# Fitting a nanobody to a helix-turn-helix regulator

The target is a helix-turn-helix transcriptional regulator from Bacillales, possibly a single domain of it: MPLSVPIWNEGRVGSVLRLLLMMEFGTLINACRTRAGFSQEKLAEMLNRSRSCISKFEKNKKTVDAETFFRVLDLTNSKDILFSIASGVDFVTIAQQILQVTGVGG

The starting binder is a nanobody (VHH): QVQLVEYGGGSVQAGGYLRLSCVASGSIDNFLFTGWYRQAPGKERELVASIFPGGSTVYADSVKGRFTISRDNAKNTVYLQMNSLKPEDTAVYYCAALDLKSLSKRYWGQGTQVTVSS

In silico complex, binder last:
Amino acid sequence: MPLSVPIWNEGRVGSVLRLLLMMEFGTLINACRTRAGFSQEKLAEMLNRSRSCISKFEKNKKTVDAETFFRVLDLTNSKDILFSIASGVDFVTIAQQILQVTGVGG
Amino acid sequence: QVQLVEYGGGSVQAGGYLRLSCVASGSIDNFLFTGWYRQAPGKERELVASIFPGGSTVYADSVKGRFTISRDNAKNTVYLQMNSLKPEDTAVYYCAALDLKSLSKRYWGQGTQVTVSS
């Protein structure tokens, strides 16, 4: 039986590509942290986690749970992106907009 | 697998109110968000309101001040209180949720009709 095909997945070959793209939560975390001006160490302290854990989240080497992800958005004052997230805008596009708009160097 | 079921649709006069319920199967602990979307005939499905962990909410501009989203974790239920209804609110309303552990798949309910007559 075909599962409901969410807006995010378009087929078997497309599913593999979408899985890779959906693992970009780390890129969004990195963008939000960078815009807020926090080091990985500072964000780790605020989340009661190690810096290594934050680095792994941002490199997509560790899966972030929804509650932790929302905490990152809250701590980095990034709730402005919640409408885009709920509307289905892809996370890479959101991250690019965050970094382009703020002018925080990178 | 998450299943979402909407309740509470119906017909009301303009100025009236309705409350929609979205009941999720199983625990909703790890959803990034749960939200309400609507689709009027001939139009694209649009976000109405969404609720995130910690209670943060977002609303479409067209419903701000009139609609309120809330959740009851004990009942695995998300509500949409719709006040001061207008004919323009006529649509099929859908509940949806995004589950980060399922690789960010979005789950949809079957929809419930809301009709607001002038």

Residues are numbered sequentially along each chain, without an antibody numbering scheme. Every structure and binding effect here is computed rather than measured.

The site is largely helical and hydrophobic. The binder's CDR1 meets target F69, I85 and A86, its CDR2 covers F70, L82, F83 and A86, and its CDR3 reaches W8, F25 and A66. Binder S56 hydrogen-bonds to target K79, and framework Y37 to the backbone of target A86.

Each mutant is built on, and compared with, the best design so far, called the baseline. Swaps always name binder residues.

## 1. F31V/L100F

F31 in CDR1 grazes target A66, while L100 in CDR3 rests against target F25 and A66. What happens if the first shrinks and the second becomes aromatic?

Prediction: The mutant ranks about the same, so the baseline stays. V31 makes no lasting contact, F100 adds target F69, and the binder shifts, gaining hydrogen bonds to target D74 and the I85 backbone. Extra contacts do not automatically improve a design.

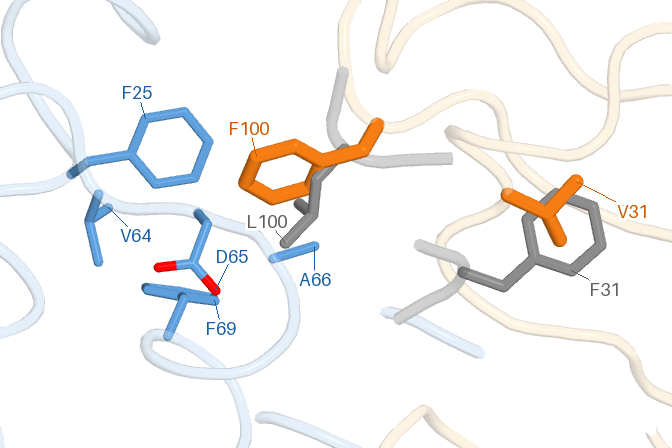
F31V/L100F near target F25, A66 and F69, with old side chains in gray, new ones in orange and target residues in blue. The close-ups each come from a single predicted structure, whose polar contacts are dashed; only those that persist from model to model count as bonds in the text.

## 2. S102K/L103E

In CDR3, S102 has no regular partner and L103 only brushes target L19 and M22. How does the loop fare with two charged residues?

Prediction: It ranks better, and both swaps enter the baseline. K102 stays free of the target, while E103 lies against target R18. An acid may suit that positive neighbor, although no salt bridge appears and this mutant cannot divide the credit.

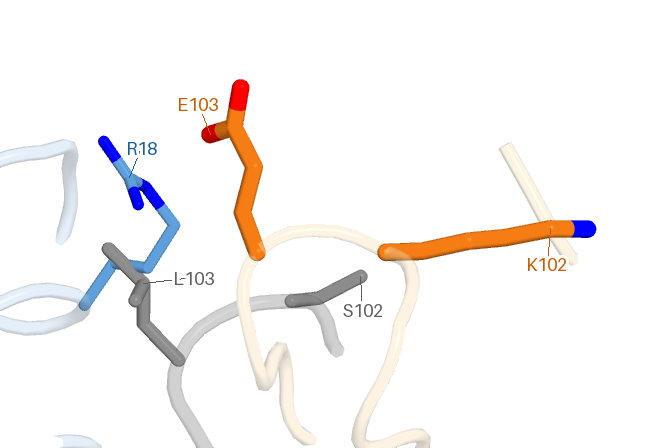
S102K/L103E beside target R18, with the old binder laid onto the new pose.

## 3. F52I

F52 in CDR2 lies against target F70 and L82. Can isoleucine, also hydrophobic, do the same job?

Prediction: The mutant ranks far worse and is set aside. It has no reliable placement on the target, so its contacts cannot be read. A smaller, branched side chain probably cannot replace the ring's broad face.

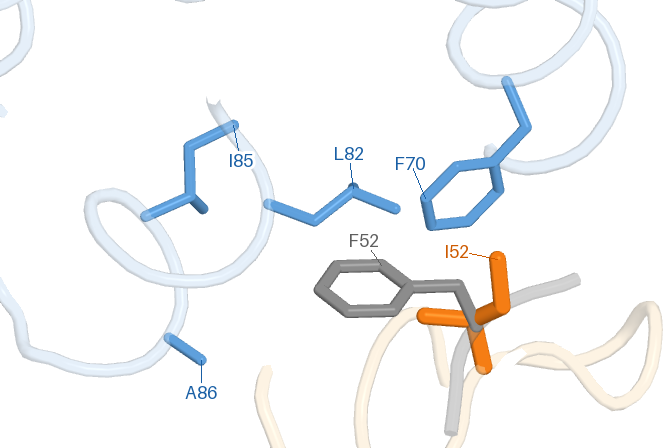
F52I with target F70, L82, I85 and A86.

## 4. F52N/Y59F

Now F52, the partner of target F70 and L82, turns polar. Y59, a CDR2 residue just touching target F83, loses its hydroxyl. What follows?

Prediction: Predicted binding is far weaker, again without a trustworthy pose, and neither swap is kept. Losing the ring at 52 is the likely cause, given F52I, but Y59F may contribute.

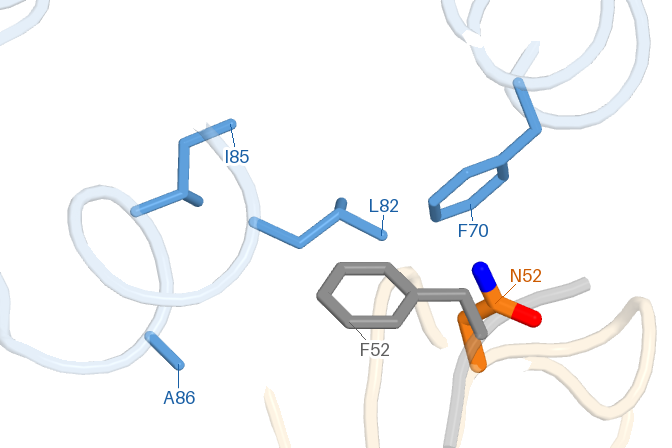
F52N with target F70, L82, I85 and A86.

## 5. L100M

L100 sits against target F25 and A66. What does a longer, unbranched hydrophobic side chain do here?

Prediction: The mutant comes out far ahead and becomes the baseline. M100 keeps both partners and adds target V64 and F69. Phenylalanine also reached F69, without an overall gain in its double mutant, so the advantage may lie in methionine's flexibility, which lets it follow the surface as far as V64.

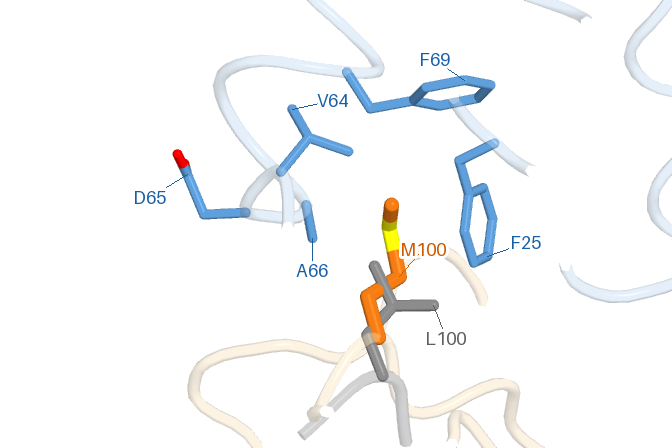
L100M among target F25, V64, A66 and F69.

## 6. Y59W

Y59 has only glancing contact with target F83. Does a larger ring make a difference?

Prediction: The ranking is essentially unchanged, and tyrosine stays. W59 touches F83 just as lightly, suggesting that this position is too peripheral for extra bulk to find much surface.

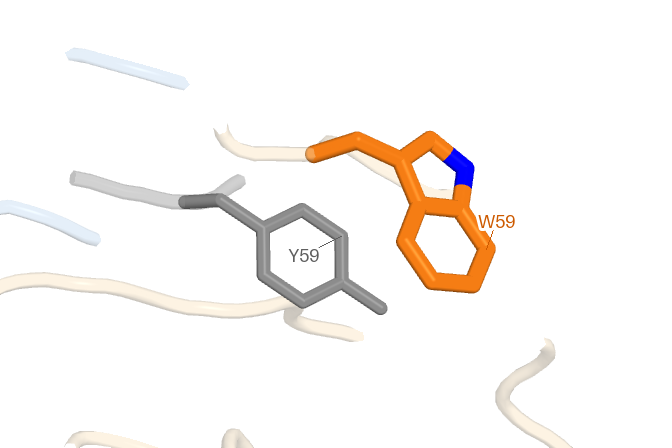
Y59W, with no target residue close enough to draw.

## 7. L98V/Y107G

In the current baseline, L98 contacts target M23, while Y107 has no consistent partner. What comes of trimming both CDR3 residues?

Prediction: This is expected to be a weaker binder, and the baseline stands. The binder moves, V98 only skims target W8, and G107 remains out of contact. Valine may be too short, or glycine may loosen the loop; the two effects cannot be separated.

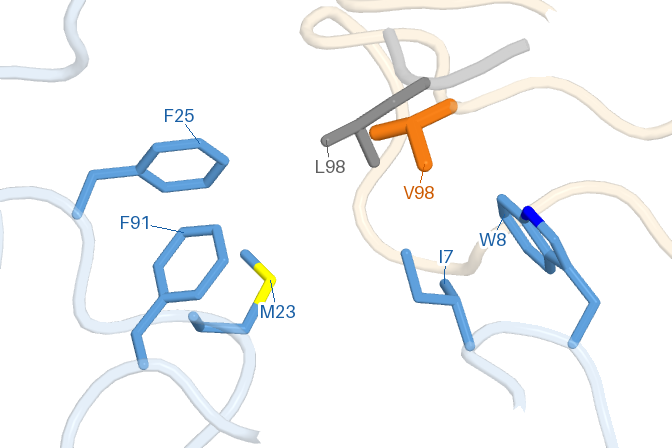
L98V with target W8, M23 and F25 among the nearby residues.

## 8. S50K/Y59K

In CDR2, S50 lightly touches target A86, and Y59 does the same with target F83. How are two lysines received?

Prediction: The mutant falls far behind in the prediction and is dropped, with no dependable pose to inspect. Long, charged side chains plausibly fit poorly beside this hydrophobic helix, but either swap could be responsible.

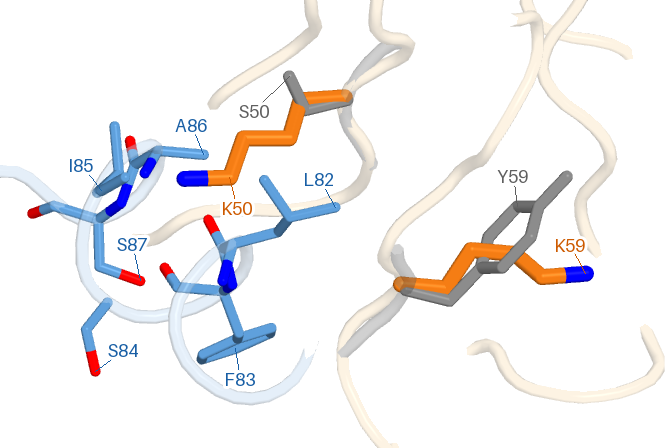
S50K/Y59K laid onto the earlier design's pose, beside target L82 through S87.

## 9. P53I

P53 in CDR2 contacts target F70. What happens when isoleucine replaces its compact, rigid ring?

Prediction: The swap is expected to enhance affinity and joins the baseline. I53 keeps F70 and extends to target A66 and E67, while binder F52 now also meets target I85. The longer side chain seems to cover more of the helix, and removing proline may let the loop settle.

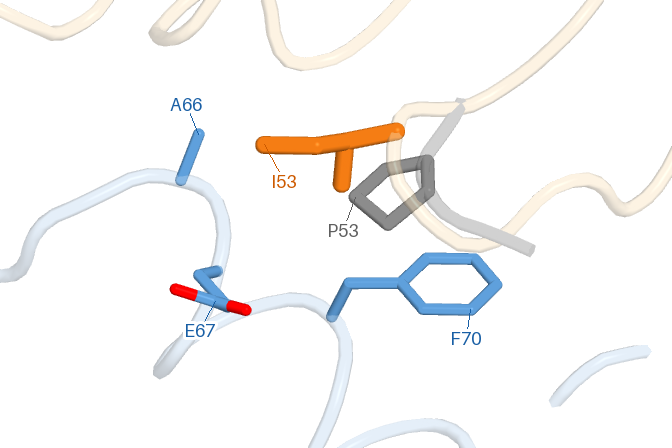
P53I against target A66, E67 and F70.

## 10. L98S

In this baseline, L98 leans on target W8. How does small, polar serine compare?

Prediction: Predicted binding is weaker, so leucine remains. S98 has no persistent contact with the target. Together with the valine mutant, this suggests that position 98 needs hydrophobic reach.

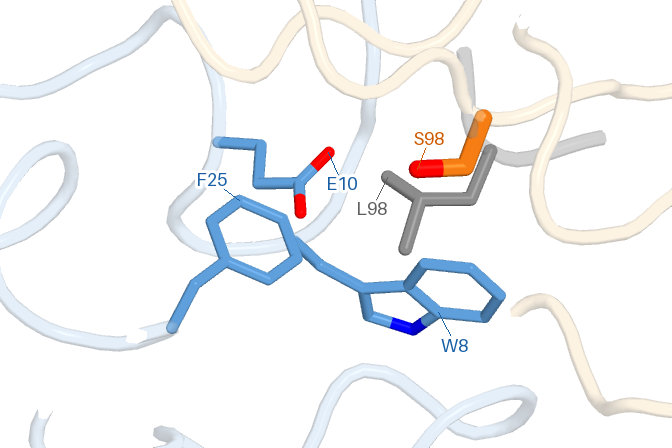
L98S near target W8, E10 and F25.

## 11. M100E

M100 nestles among target F25, V64, A66 and F69. Glutamate has a similar length but carries a charge. Is it a fair substitute?

Prediction: The mutant ranks far worse and is discarded. E100 loses all those partners and the binder is displaced, separating its L32 from target F69 and breaking the hydrogen bond from its S56 to target K79. Burying a carboxylate in this nonpolar patch is probably too costly.

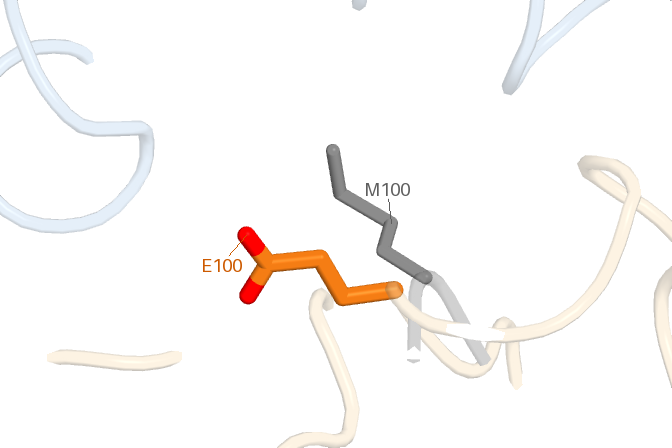
M100E with the old binder laid onto the new pose and no target residue close enough to draw.

## 12. M100L/E103L

M100 contacts target F25, V64, A66 and F69, whereas E103 now has no steady partner. What if both return to their original leucine?

Prediction: The pair is expected to reduce affinity greatly and is not kept. The binder repositions, neither leucine holds a contact, and binder L32 and I53 leave target A66. Losing methionine's fit is a plausible cause, but the swap at 103 could matter too.

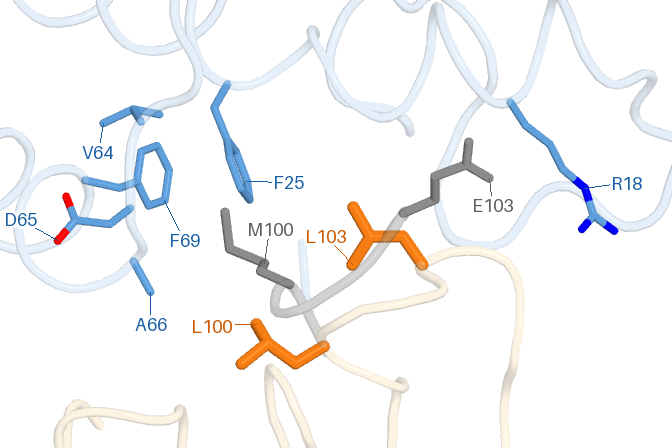
M100L/E103L with target R18, F25, V64, A66 and F69.

## 13. F33V

F33 in CDR1 covers target I85 and A86. What does valine do in its place?

Prediction: The mutant comes out behind, so F33 stays. V33 only grazes A86, and the binder slides: its L32 trades target A66 and F69 for M23, and its I53 meets target V16. The large ring likely helps hold the nanobody in register.

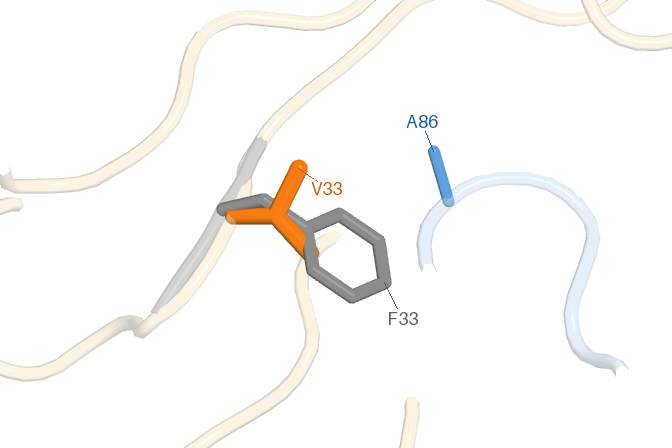
F33V beside target A86, with the old binder laid onto the new pose.

## 14. V58L/M100K

V58 in CDR2 touches target L82 and F83, and M100 occupies the patch around target F25 and F69. How do a larger hydrophobe at 58 and a positive charge at 100 perform together?

Prediction: Predicted binding is much weaker, and the baseline holds. In a rearranged complex, L58 adds target K79, while K100 abandons the patch for a salt bridge with target E67. That bridge apparently cannot repay the lost packing, although V58L may share the blame.

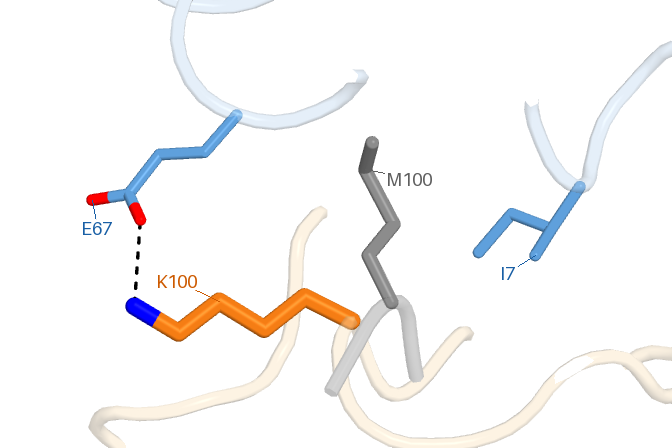
M100K with target I7 and E67, the old binder laid onto the new pose.

## 15. F52Y

F52 now contacts target F70, L82, I85 and A86. What does adding a hydroxyl change?

Prediction: The two designs rank about level, and phenylalanine is retained. Y52 keeps every partner and hydrogen-bonds to the backbone of L82 and A86. Those bonds may only offset the cost of taking the hydroxyl out of water. Unlike isoleucine and asparagine, tyrosine preserves the ring, which appears to be the essential feature.

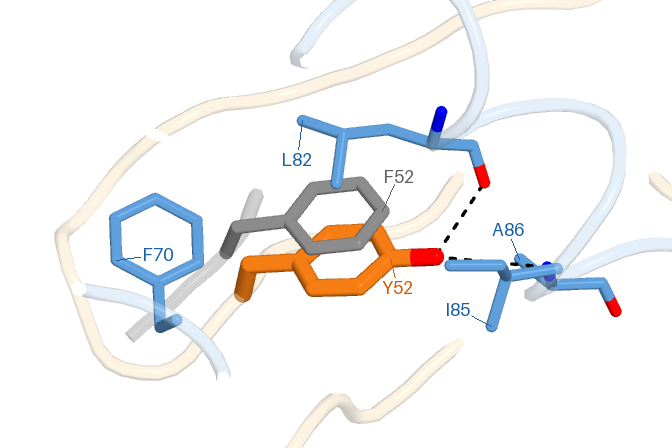
F52Y with target F70, L82, I85 and A86.

## 16. S50A

S50 sits at the edge of contact with target A86. What is the effect of removing its hydroxyl?

Prediction: Expected affinity hardly changes, and serine stays. A50 brushes A86 in the same way, so the hydroxyl seems to contribute little.

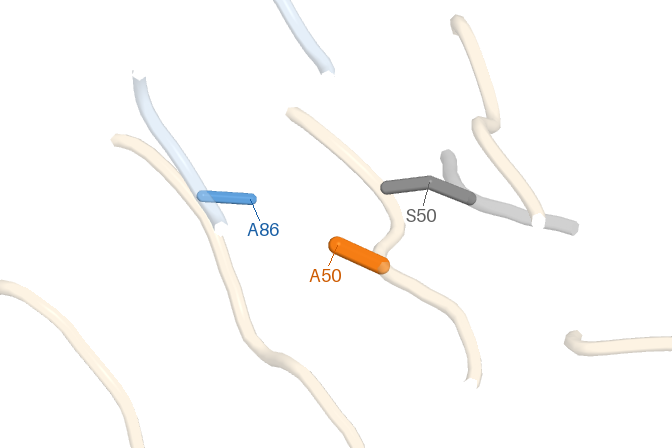
S50A beside target A86.

## 17. E103L

E103 makes no sustained contact with the target in the baseline. What happens when it alone reverts to leucine?

Prediction: The mutant is expected to be a far weaker binder, so E103 remains. L103 gains target M22, but binder L32 loses target A66 and F69, and binder I53 loses target E67. Glutamate's own contacts do not explain its value. It may favor the region near target R18 electrostatically, or leucine may pull the loop toward M22. This result also suggests that E103L contributed to the drop in mutant 12.

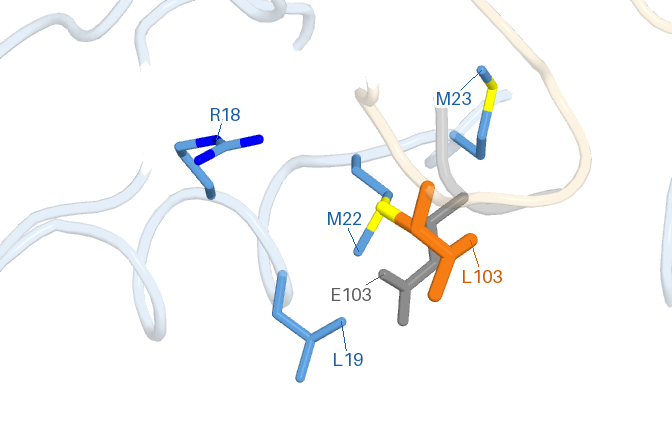
E103L near target R18, L19, M22 and M23.

## 18. V58Y

V58 rests against target L82 and F83. How does an aromatic ring fare here?

Prediction: It ranks worse, and valine is kept. Y58 retains F83 but loses L82. Binder R106 gains a hydrogen bond to the target's I85 backbone, but binder S56 loses target F70 and K79, and binder F52 loses I85. The ring probably crowds CDR2 out of its close fit.

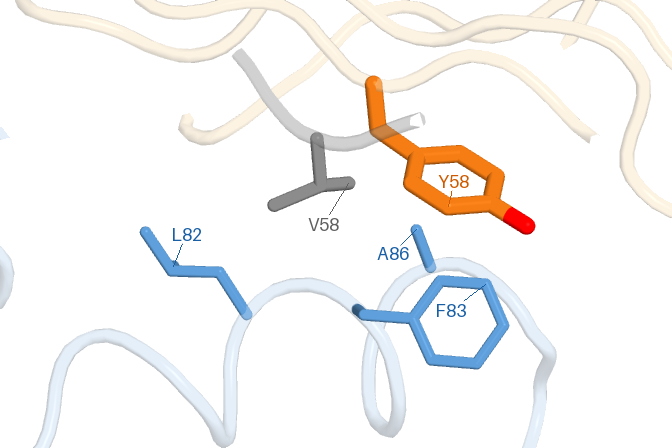
V58Y with target L82, F83 and A86.

## What the target wants

The best design is mutant 9, carrying P53I/L100M/S102K/L103E: QVQLVEYGGGSVQAGGYLRLSCVASGSIDNFLFTGWYRQAPGKERELVASIFIGGSTVYADSVKGRFTISRDNAKNTVYLQMNSLKPEDTAVYYCAALDMKKESKRYWGQGTQVTVSS

It ranks far better than the start, and its predicted interface is confident.

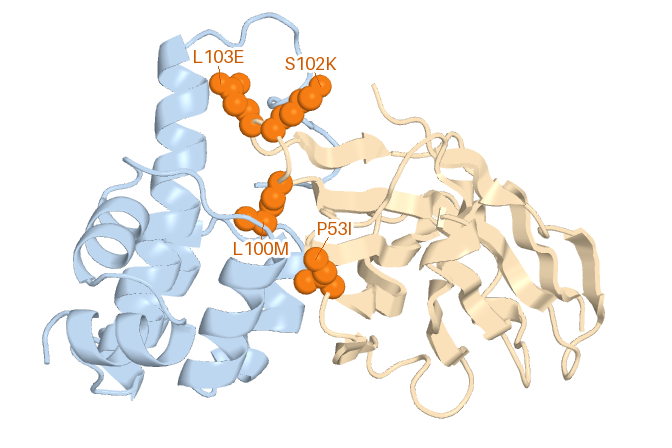
The final complex, with the target in pale blue, the binder in pale orange and side chains that differ from the start as orange spheres.

The predictions favor broad hydrophobic coverage. Binder position 52 needs an aromatic ring, phenylalanine or tyrosine, against target F70, L82, I85 and A86, with F33 also covering I85 and A86. Flexible methionine at 100 suits target F25, V64, A66 and F69. Isoleucine at 53 spans target A66, E67 and F70, leucine at 98 reaches target W8, and compact valine at 58 fits target L82 and F83. Binder L32 and L47 and the hydrogen bonds from N30, Y37 and S56 complete the modelled interface, though none is tested by a swap.

Glutamate is preferred to leucine at 103 despite having no steady contact, while the role of K102 remains unresolved. Conservative swaps at 50 and 59 make little difference. The predictions argue against charge at 100, paired lysines at 50 and 59, a bulky ring at 58, and smaller side chains at 33, 52 or 98.